# Mutating a minibinder against an ASCH domain protein

The target, an ASCH domain-containing protein from Methylophilaceae (possibly one domain of it): MSNTPTLFPKGLTKALSLKQPYAWLIANGYLLVDDRTWGTQYRGPILIHASKGLYEVYYDYLKSNTDIPLPDKDKLEYGGVVGIANLVLCCLPGDLPKNISRQQRAHFGGVHQEYFGFLFEQARPVALMPCRGKLGIFEINIDELLAAPPAAQAELF

The starting 67-residue minibinder: EILIRFPKPLEDENGKPYLLIIDHEKIGDKYYKITSIVYYDENGKLKKISKTEELTPEEVAKLKRKL

The binder's strands lie against a target helix bearing Glu56, Val57, Tyr58, Asp60 and Tyr61, with target Tyr22 and Tyr55 nearby. Its own helix reaches target Leu96. Below, residues are the binder's unless labelled as the target's.

All structures and binding outcomes here are computational estimates, and none has been measured.

## p.Pro9Asn/p.Tyr40Lys/p.Lys66Ile

Pro9 rests on target Tyr22 and Tyr55, Tyr40 hydrogen-bonds to target Asp60 and the Glu56 backbone, and Lys66 meets target Leu96. Predicted binding is greatly improved, and this mutant becomes the parent sequence. In a shifted pose, Asn9 hydrogen-bonds to target Tyr22, Lys40 forms salt bridges with target Glu56 and Asp60, and Ile66 contacts target Leu96 and His112. Lys8 gains a hydrogen bond to target Tyr115. Any of the three mutations could be responsible.

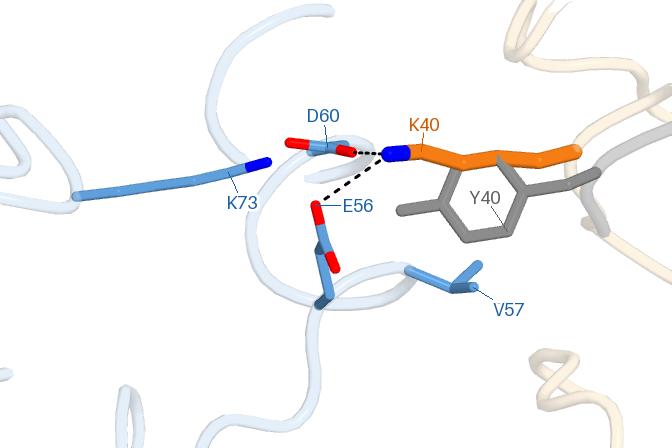
p.Tyr40Lys, old side chain gray and new orange, with target Glu56, Val57, Asp60 and Lys73 in blue. These views use one predicted model apiece and draw its polar contacts as dashes; a bond that most other predictions lack is treated as absent in the text.

## p.Ile4Arg/p.Asn9Thr/p.Lys40Ala

Ile4 grazes target Gly109, Asn9 bonds to target Tyr22, and Lys40 pairs with both carboxylates. The mutant scores far below the parent sequence. Thr9 still bonds to the tyrosine, but Arg4 makes little contact, the pose moves, and Phe6 leaves target Gly109 and Tyr115. Losing the salt bridges may contribute.

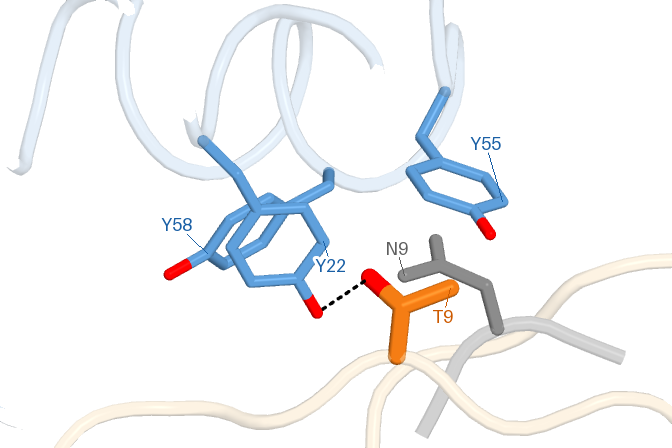
p.Asn9Thr with target Tyr22, Tyr55 and Tyr58.

## p.Ile21Tyr/p.Leu67Phe

Ile21, on strand 2, lies against target Tyr61, while terminal Leu67 skims target Arg105. The pair is predicted to be very damaging. Tyr21 adds a hydrogen bond to target Tyr61, but Arg5 loses its own, and Phe67 finds no stable partner. Extra bulk may explain the accompanying shift in pose.

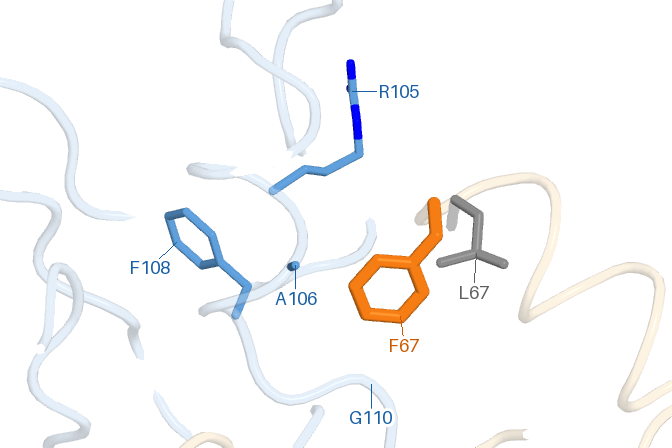
p.Leu67Phe with target Arg105, Ala106, Phe108 and Gly110.

## p.Asn9Pro/p.Lys40Tyr/p.Ile66Leu

Asn9 and Lys40, bonded to target Tyr22 and the carboxylates, revert, while Ile66, on target Leu96 and His112, becomes leucine. Predicted binding is essentially unchanged, and the parent sequence stays. Tyr40 supplies hydrogen bonds in place of salt bridges, and Leu66 meets target Leu96 and Val111. This mutant differs from the start only at position 66, so replacing lysine with a hydrophobic residue there probably explains most of the earlier gain.

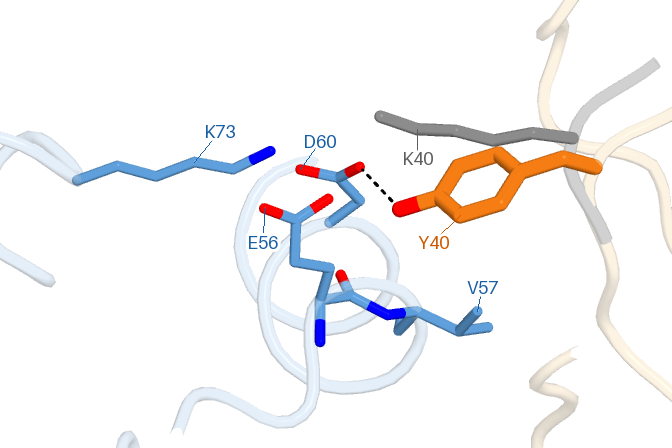
p.Lys40Tyr with target Glu56, Val57, Asp60 and Lys73.

## p.Lys16Asn/p.Val38Gln

Lys16 has no lasting contact, whereas Val38, on strand 3, sits against target Val57 and Tyr61. The mutant comes out far behind in the prediction. It cannot be placed reliably, so contacts offer no explanation, though a polar amide plausibly suits this hydrophobic patch poorly.

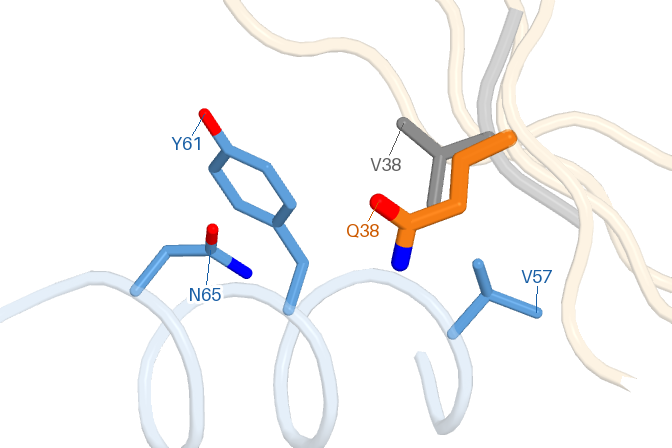
p.Val38Gln, overlaid on the parent sequence's pose, with target Val57, Tyr61 and Asn65.

## p.Ile4Asn/p.Pro7Met

On strand 1, Ile4 brushes target Gly109 and Pro7 contacts target Tyr58. This mutant comes out ahead in the prediction and becomes the parent sequence. Asn4 reaches target His112, and Met7 spans target Tyr58 and Tyr61. Flexible, sulfur-bearing methionine suits aromatic faces, although the two mutations' contributions cannot be separated.

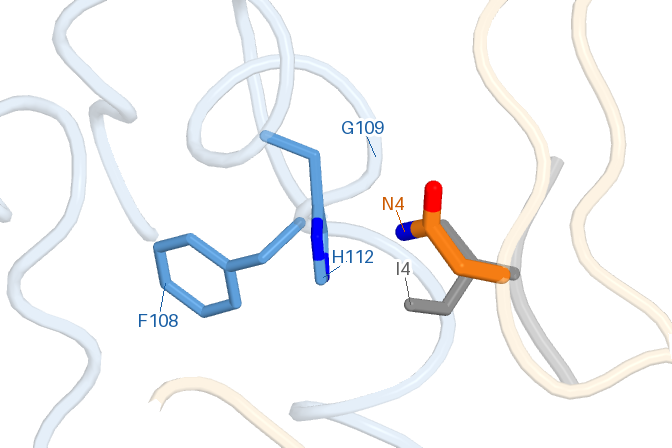
p.Ile4Asn with target Phe108, Gly109 and His112.

## p.Leu46Val/p.Leu63Ile

Leu46, on strand 4, touches target Asp60, and helical Leu63 just reaches target His112. Predicted binding is reduced. Val46 adds contact with target Tyr61, while Ile63 has no steady partner. The contacts explain little, but β-branching at 63 may disfavor the helix.

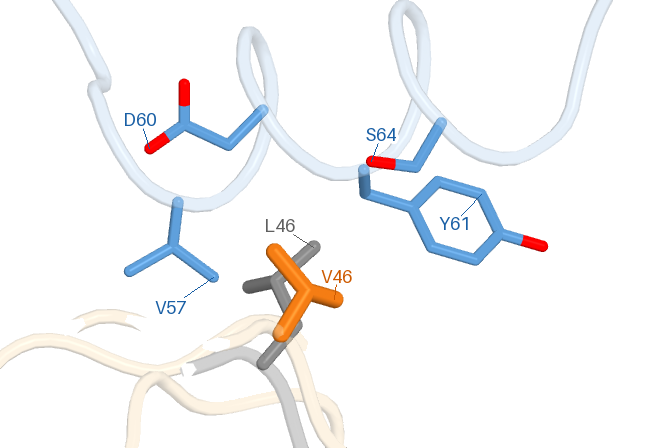
p.Leu46Val with target Val57, Asp60, Tyr61 and Ser64.

## p.Asn9Tyr/p.Thr56Asp/p.Ile66Leu

Asn9 bonds to target Tyr22, loop residue Thr56 has no stable contact, and Ile66 now nestles among target Gly94, Leu96 and His112. The prediction puts this mutant far behind. Leu66 keeps only target Leu96, Asp56 remains unengaged, and Tyr9 bonds to target Tyr22 through backbone instead. The ring may disturb neighboring Lys8, which loses its bond to target Tyr115.

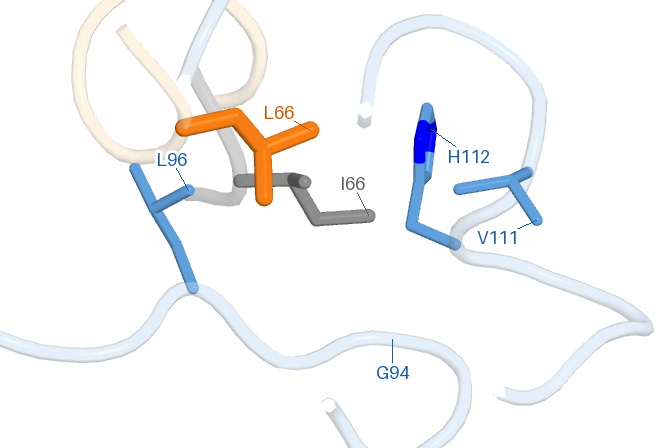
p.Ile66Leu with target Gly94, Leu96, Val111 and His112.

## p.Met7Ile/p.Asn9Tyr/p.Ile66Leu

The same mutations at 9 and 66 accompany replacement of Met7, which bridges target Tyr58 and Tyr61. Predicted binding is sharply reduced. Ile7 reaches only target Tyr58, Leu66 moves to target Val111, and Lys8 again loses its bond. Since Leu66 is tolerated in an earlier combination, Tyr9 is the likelier shared liability.

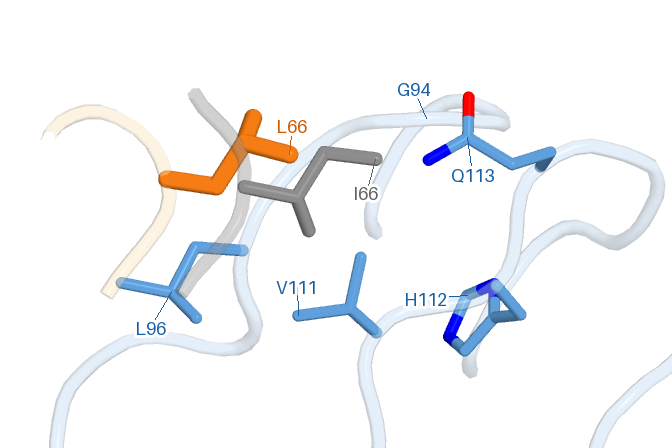
p.Ile66Leu with target Gly94, Leu96, Val111, His112 and Gln113.

## p.Met7Leu/p.Ile21Glu

Met7 and Ile21 both lean on target Tyr61, and Met7 also on target Tyr58. The mutant scores well below the parent sequence. Leu7 only grazes the rings, and Glu21 trades packing for a hydrogen bond to target Tyr61, probably poor compensation for lost hydrophobic cover.

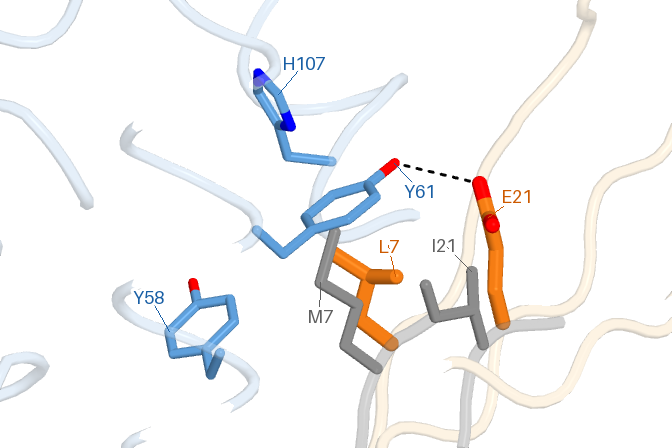
p.Met7Leu/p.Ile21Glu with target Tyr58, Tyr61 and His107.

## p.Phe6Thr/p.Lys40Arg/p.Leu63Tyr

Phe6 covers target Gly109, Gly110, Gln113 and Tyr115, Lys40 pairs with both carboxylates, and Leu63 skims target His112. The combination is predicted to be strongly damaging. Thr6 bonds to the target Gly109 backbone, Arg40 pairs only with target Asp60, and Tyr63 meets target Val111. Glycines expose backbone for a ring to lie on, a surface threonine is probably too small to cover.

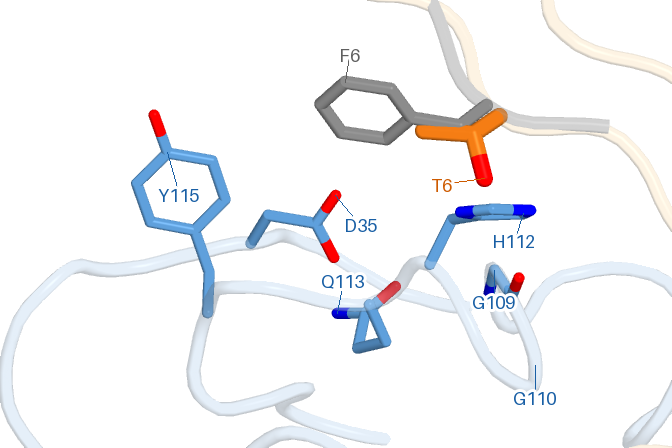
p.Phe6Thr with target Gly109, Gly110, Gln113 and Tyr115.

## p.Asn4Gln/p.Arg5Trp/p.Val38Arg

Asn4 contacts target His112, Arg5 brushes target Tyr61 and Gly109, and Val38 meets target Val57 and Tyr61. Predicted binding falls steeply. Gln4 moves to the target's glycine pair, Trp5 makes only glancing contacts, and Arg38 loses target Val57. A long, charged residue may fit poorly where valine sits.

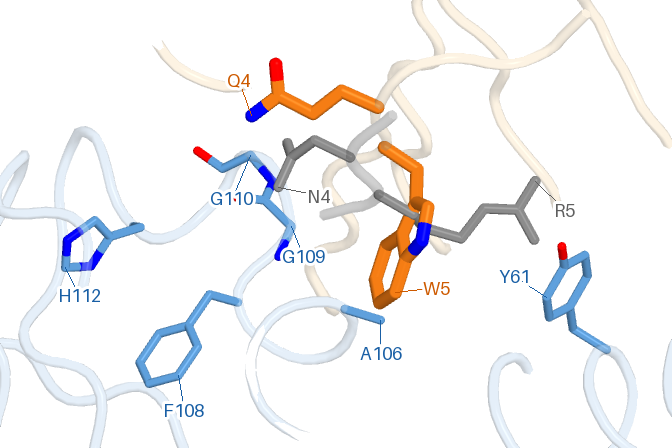
p.Asn4Gln/p.Arg5Trp with target Tyr61, Ala106, Gly109, Gly110 and His112.

## p.Leu19Ile/p.Lys48Trp

Leu19, on strand 2, lies over target Tyr58 and Tyr61, and Lys48 hardly reaches the latter. This mutant scores far below the parent sequence. Both new residues gain contact, but Val38 loses target Val57 and Phe6 loses target Gly109 and Gln113. The local gains seem to cost packing elsewhere.

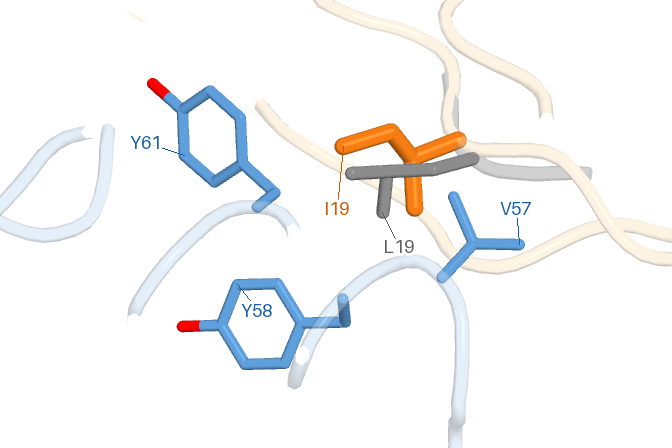
p.Leu19Ile with target Val57, Tyr58 and Tyr61.

## p.Leu19Phe/p.Ile22Glu/p.Leu46Phe

Leu19 covers the same tyrosines, Ile22 grazes target Gln113, and Leu46 touches target Asp60. The prediction leaves this mutant well behind. Phe19 adds target Val57 and Phe46 adds target Tyr61, while Glu22 finds no partner. Val38 loses target Val57, perhaps crowded out by the rings.

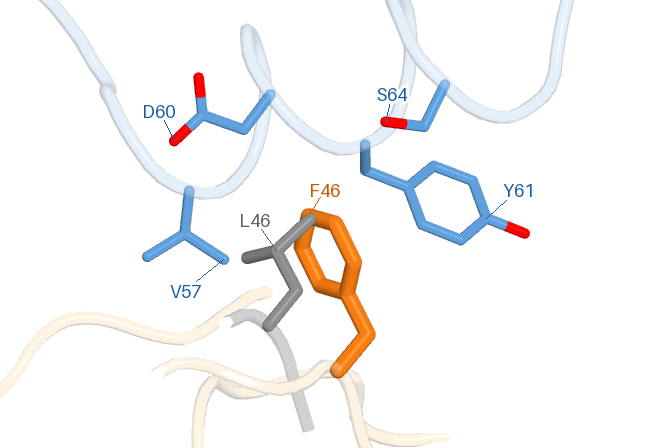
p.Leu46Phe with target Val57, Asp60, Tyr61 and Ser64.

## p.Leu19Met/p.Ile66Val

Leu19 rests on target Tyr58 and Tyr61, and Ile66 on target Gly94, Leu96 and His112. Predicted binding is reduced. Met19 keeps both tyrosines, whereas Val66 touches only target Val111, which suggests that valine is too short for isoleucine's site.

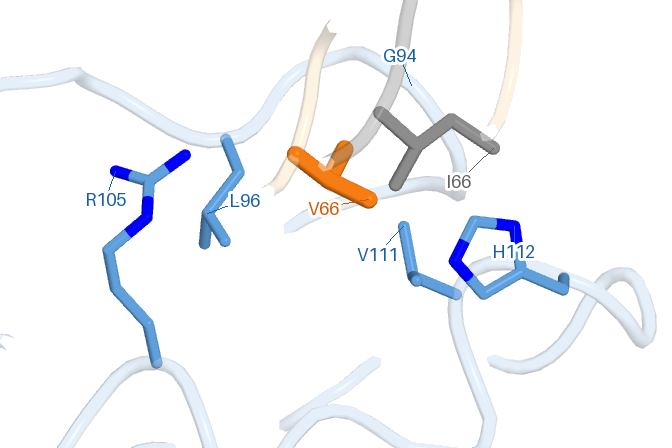
p.Ile66Val with target Gly94, Leu96, Val111 and His112.

## p.Lys8Tyr/p.Leu19Phe/p.Ile66Ser

Lys8 bonds to target Tyr115, Leu19 covers the tyrosine pair, and Ile66 sits by target Leu96. Together the mutations are predicted to be severely damaging. Phe19 retains the tyrosines in a shifted pose, but Tyr8 merely brushes target Val111, Ser66 disengages, and Phe6 loses target Gln113 and Tyr115. A loosened hold on that side of the site is the likely cause.

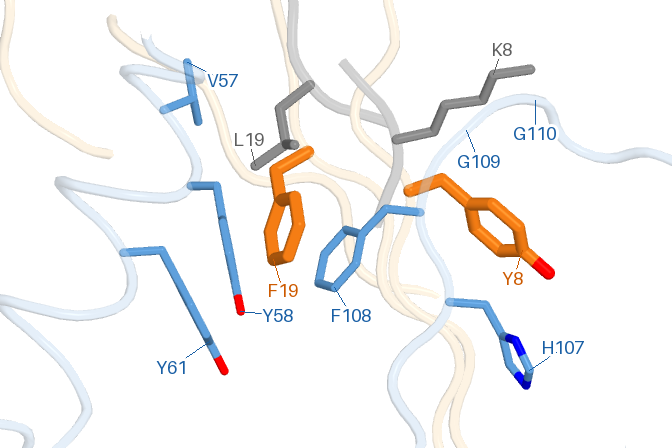
p.Lys8Tyr/p.Leu19Phe with target Val57, Tyr58, Tyr61 and His107 to Gly110.

## p.Met7Trp/p.Leu63Met

Met7 spans target Tyr58 and Tyr61, and Leu63 lightly touches target His112. The mutant scores far lower than the parent sequence. Trp7 keeps both rings and adds target Leu62, and Met63 meets target Val111. Phe6 loses target Gln113, but the contacts hardly explain so large a drop.

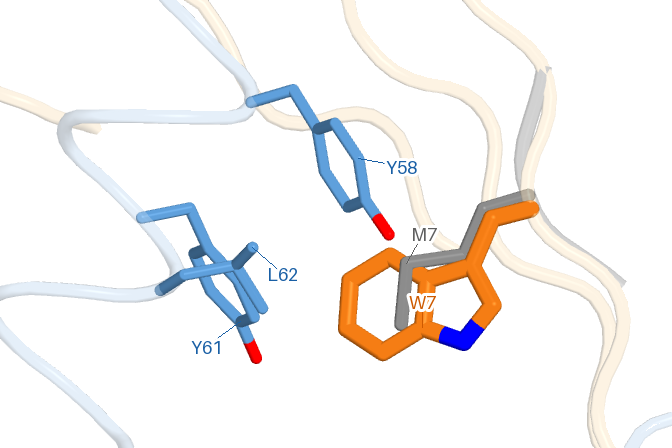
p.Met7Trp with target Tyr58, Tyr61 and Leu62.

## p.Asn4Gly/p.Pro17Asp/p.Lys40Met

Asn4 touches target His112, Pro17 touches target Val57, and Lys40 pairs with the carboxylates. Predicted binding is greatly reduced. The pose shifts, Gly4 makes scant contact, and Met40 cannot form salt bridges. Asp17 retains target Val57, but adding negative charge while removing positive charge probably suits this acidic helix badly.

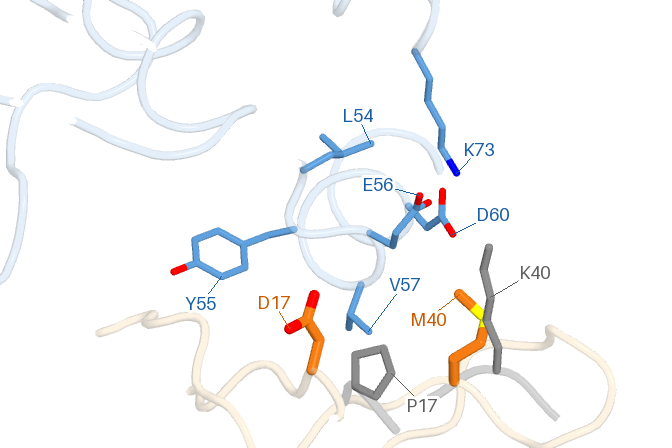
p.Pro17Asp/p.Lys40Met with target Glu56, Val57, Asp60 and Lys73.

## p.Pro17Asn/p.Tyr39Val

Pro17 rests on target Val57, which Tyr39 only skims. The mutant comes out behind in the prediction. Asn17 scarcely reaches that valine and Val39 has no stable contact. Asn4 and Arg5 gain hydrogen bonds to target backbone, but Phe6 loses target Gly109 and Gln113, so lost packing seems to outweigh them.

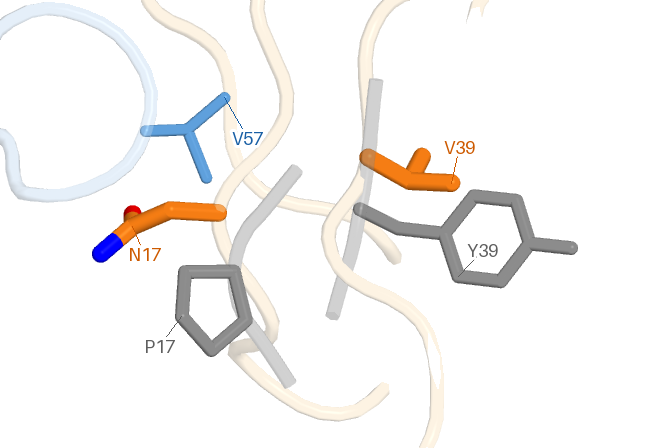
p.Pro17Asn/p.Tyr39Val with target Val57.

## What the predictions favor

The best design, p.Ile4Asn/p.Pro7Met/p.Pro9Asn/p.Tyr40Lys/p.Lys66Ile, scores far above the start and has a confidently predicted interface: EILNRFMKNLEDENGKPYLLIIDHEKIGDKYYKITSIVYKDENGKLKKISKTEELTPEEVAKLKRIL

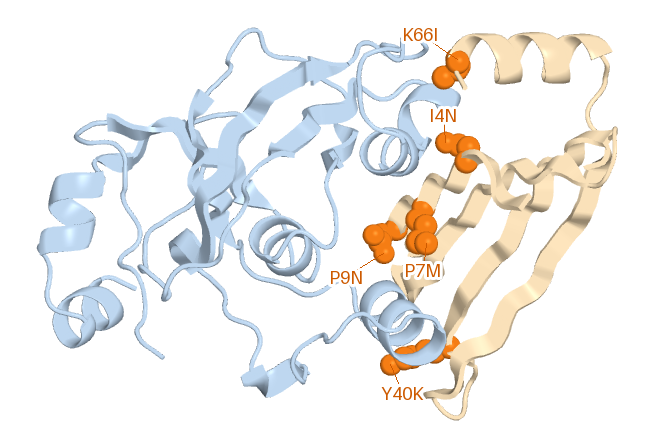
The final complex, target pale blue and binder pale orange, with side chains differing from the start as orange spheres.

The predictions favor closely fitted hydrophobic cover over target Val57, Tyr58 and Tyr61, provided by flexible Met7 and compact Pro17, Leu19, Ile21 and Val38. They also favor an aromatic ring at binder position 6 over target Gly109 and Gly110, with Lys8 bonded to target Tyr115.

The clearest preference is at position 66, for an aliphatic residue the size of isoleucine or leucine against target Leu96. Positions 9 and 40 allow alternatives: asparagine with lysine scores about the same as proline with tyrosine, and either residue at 40 offers polar bonds to target Glu56 and Asp60.

Mutants fare worse in the predictions when they put polar residues on the hydrophobic patch, add rings at 7, 9, 19 or 21, or shrink 6 or 66. Because the mutations come in groups, these remain inferences, but new contacts repeatedly fail to make up for disturbed packing around Phe6 and Val38.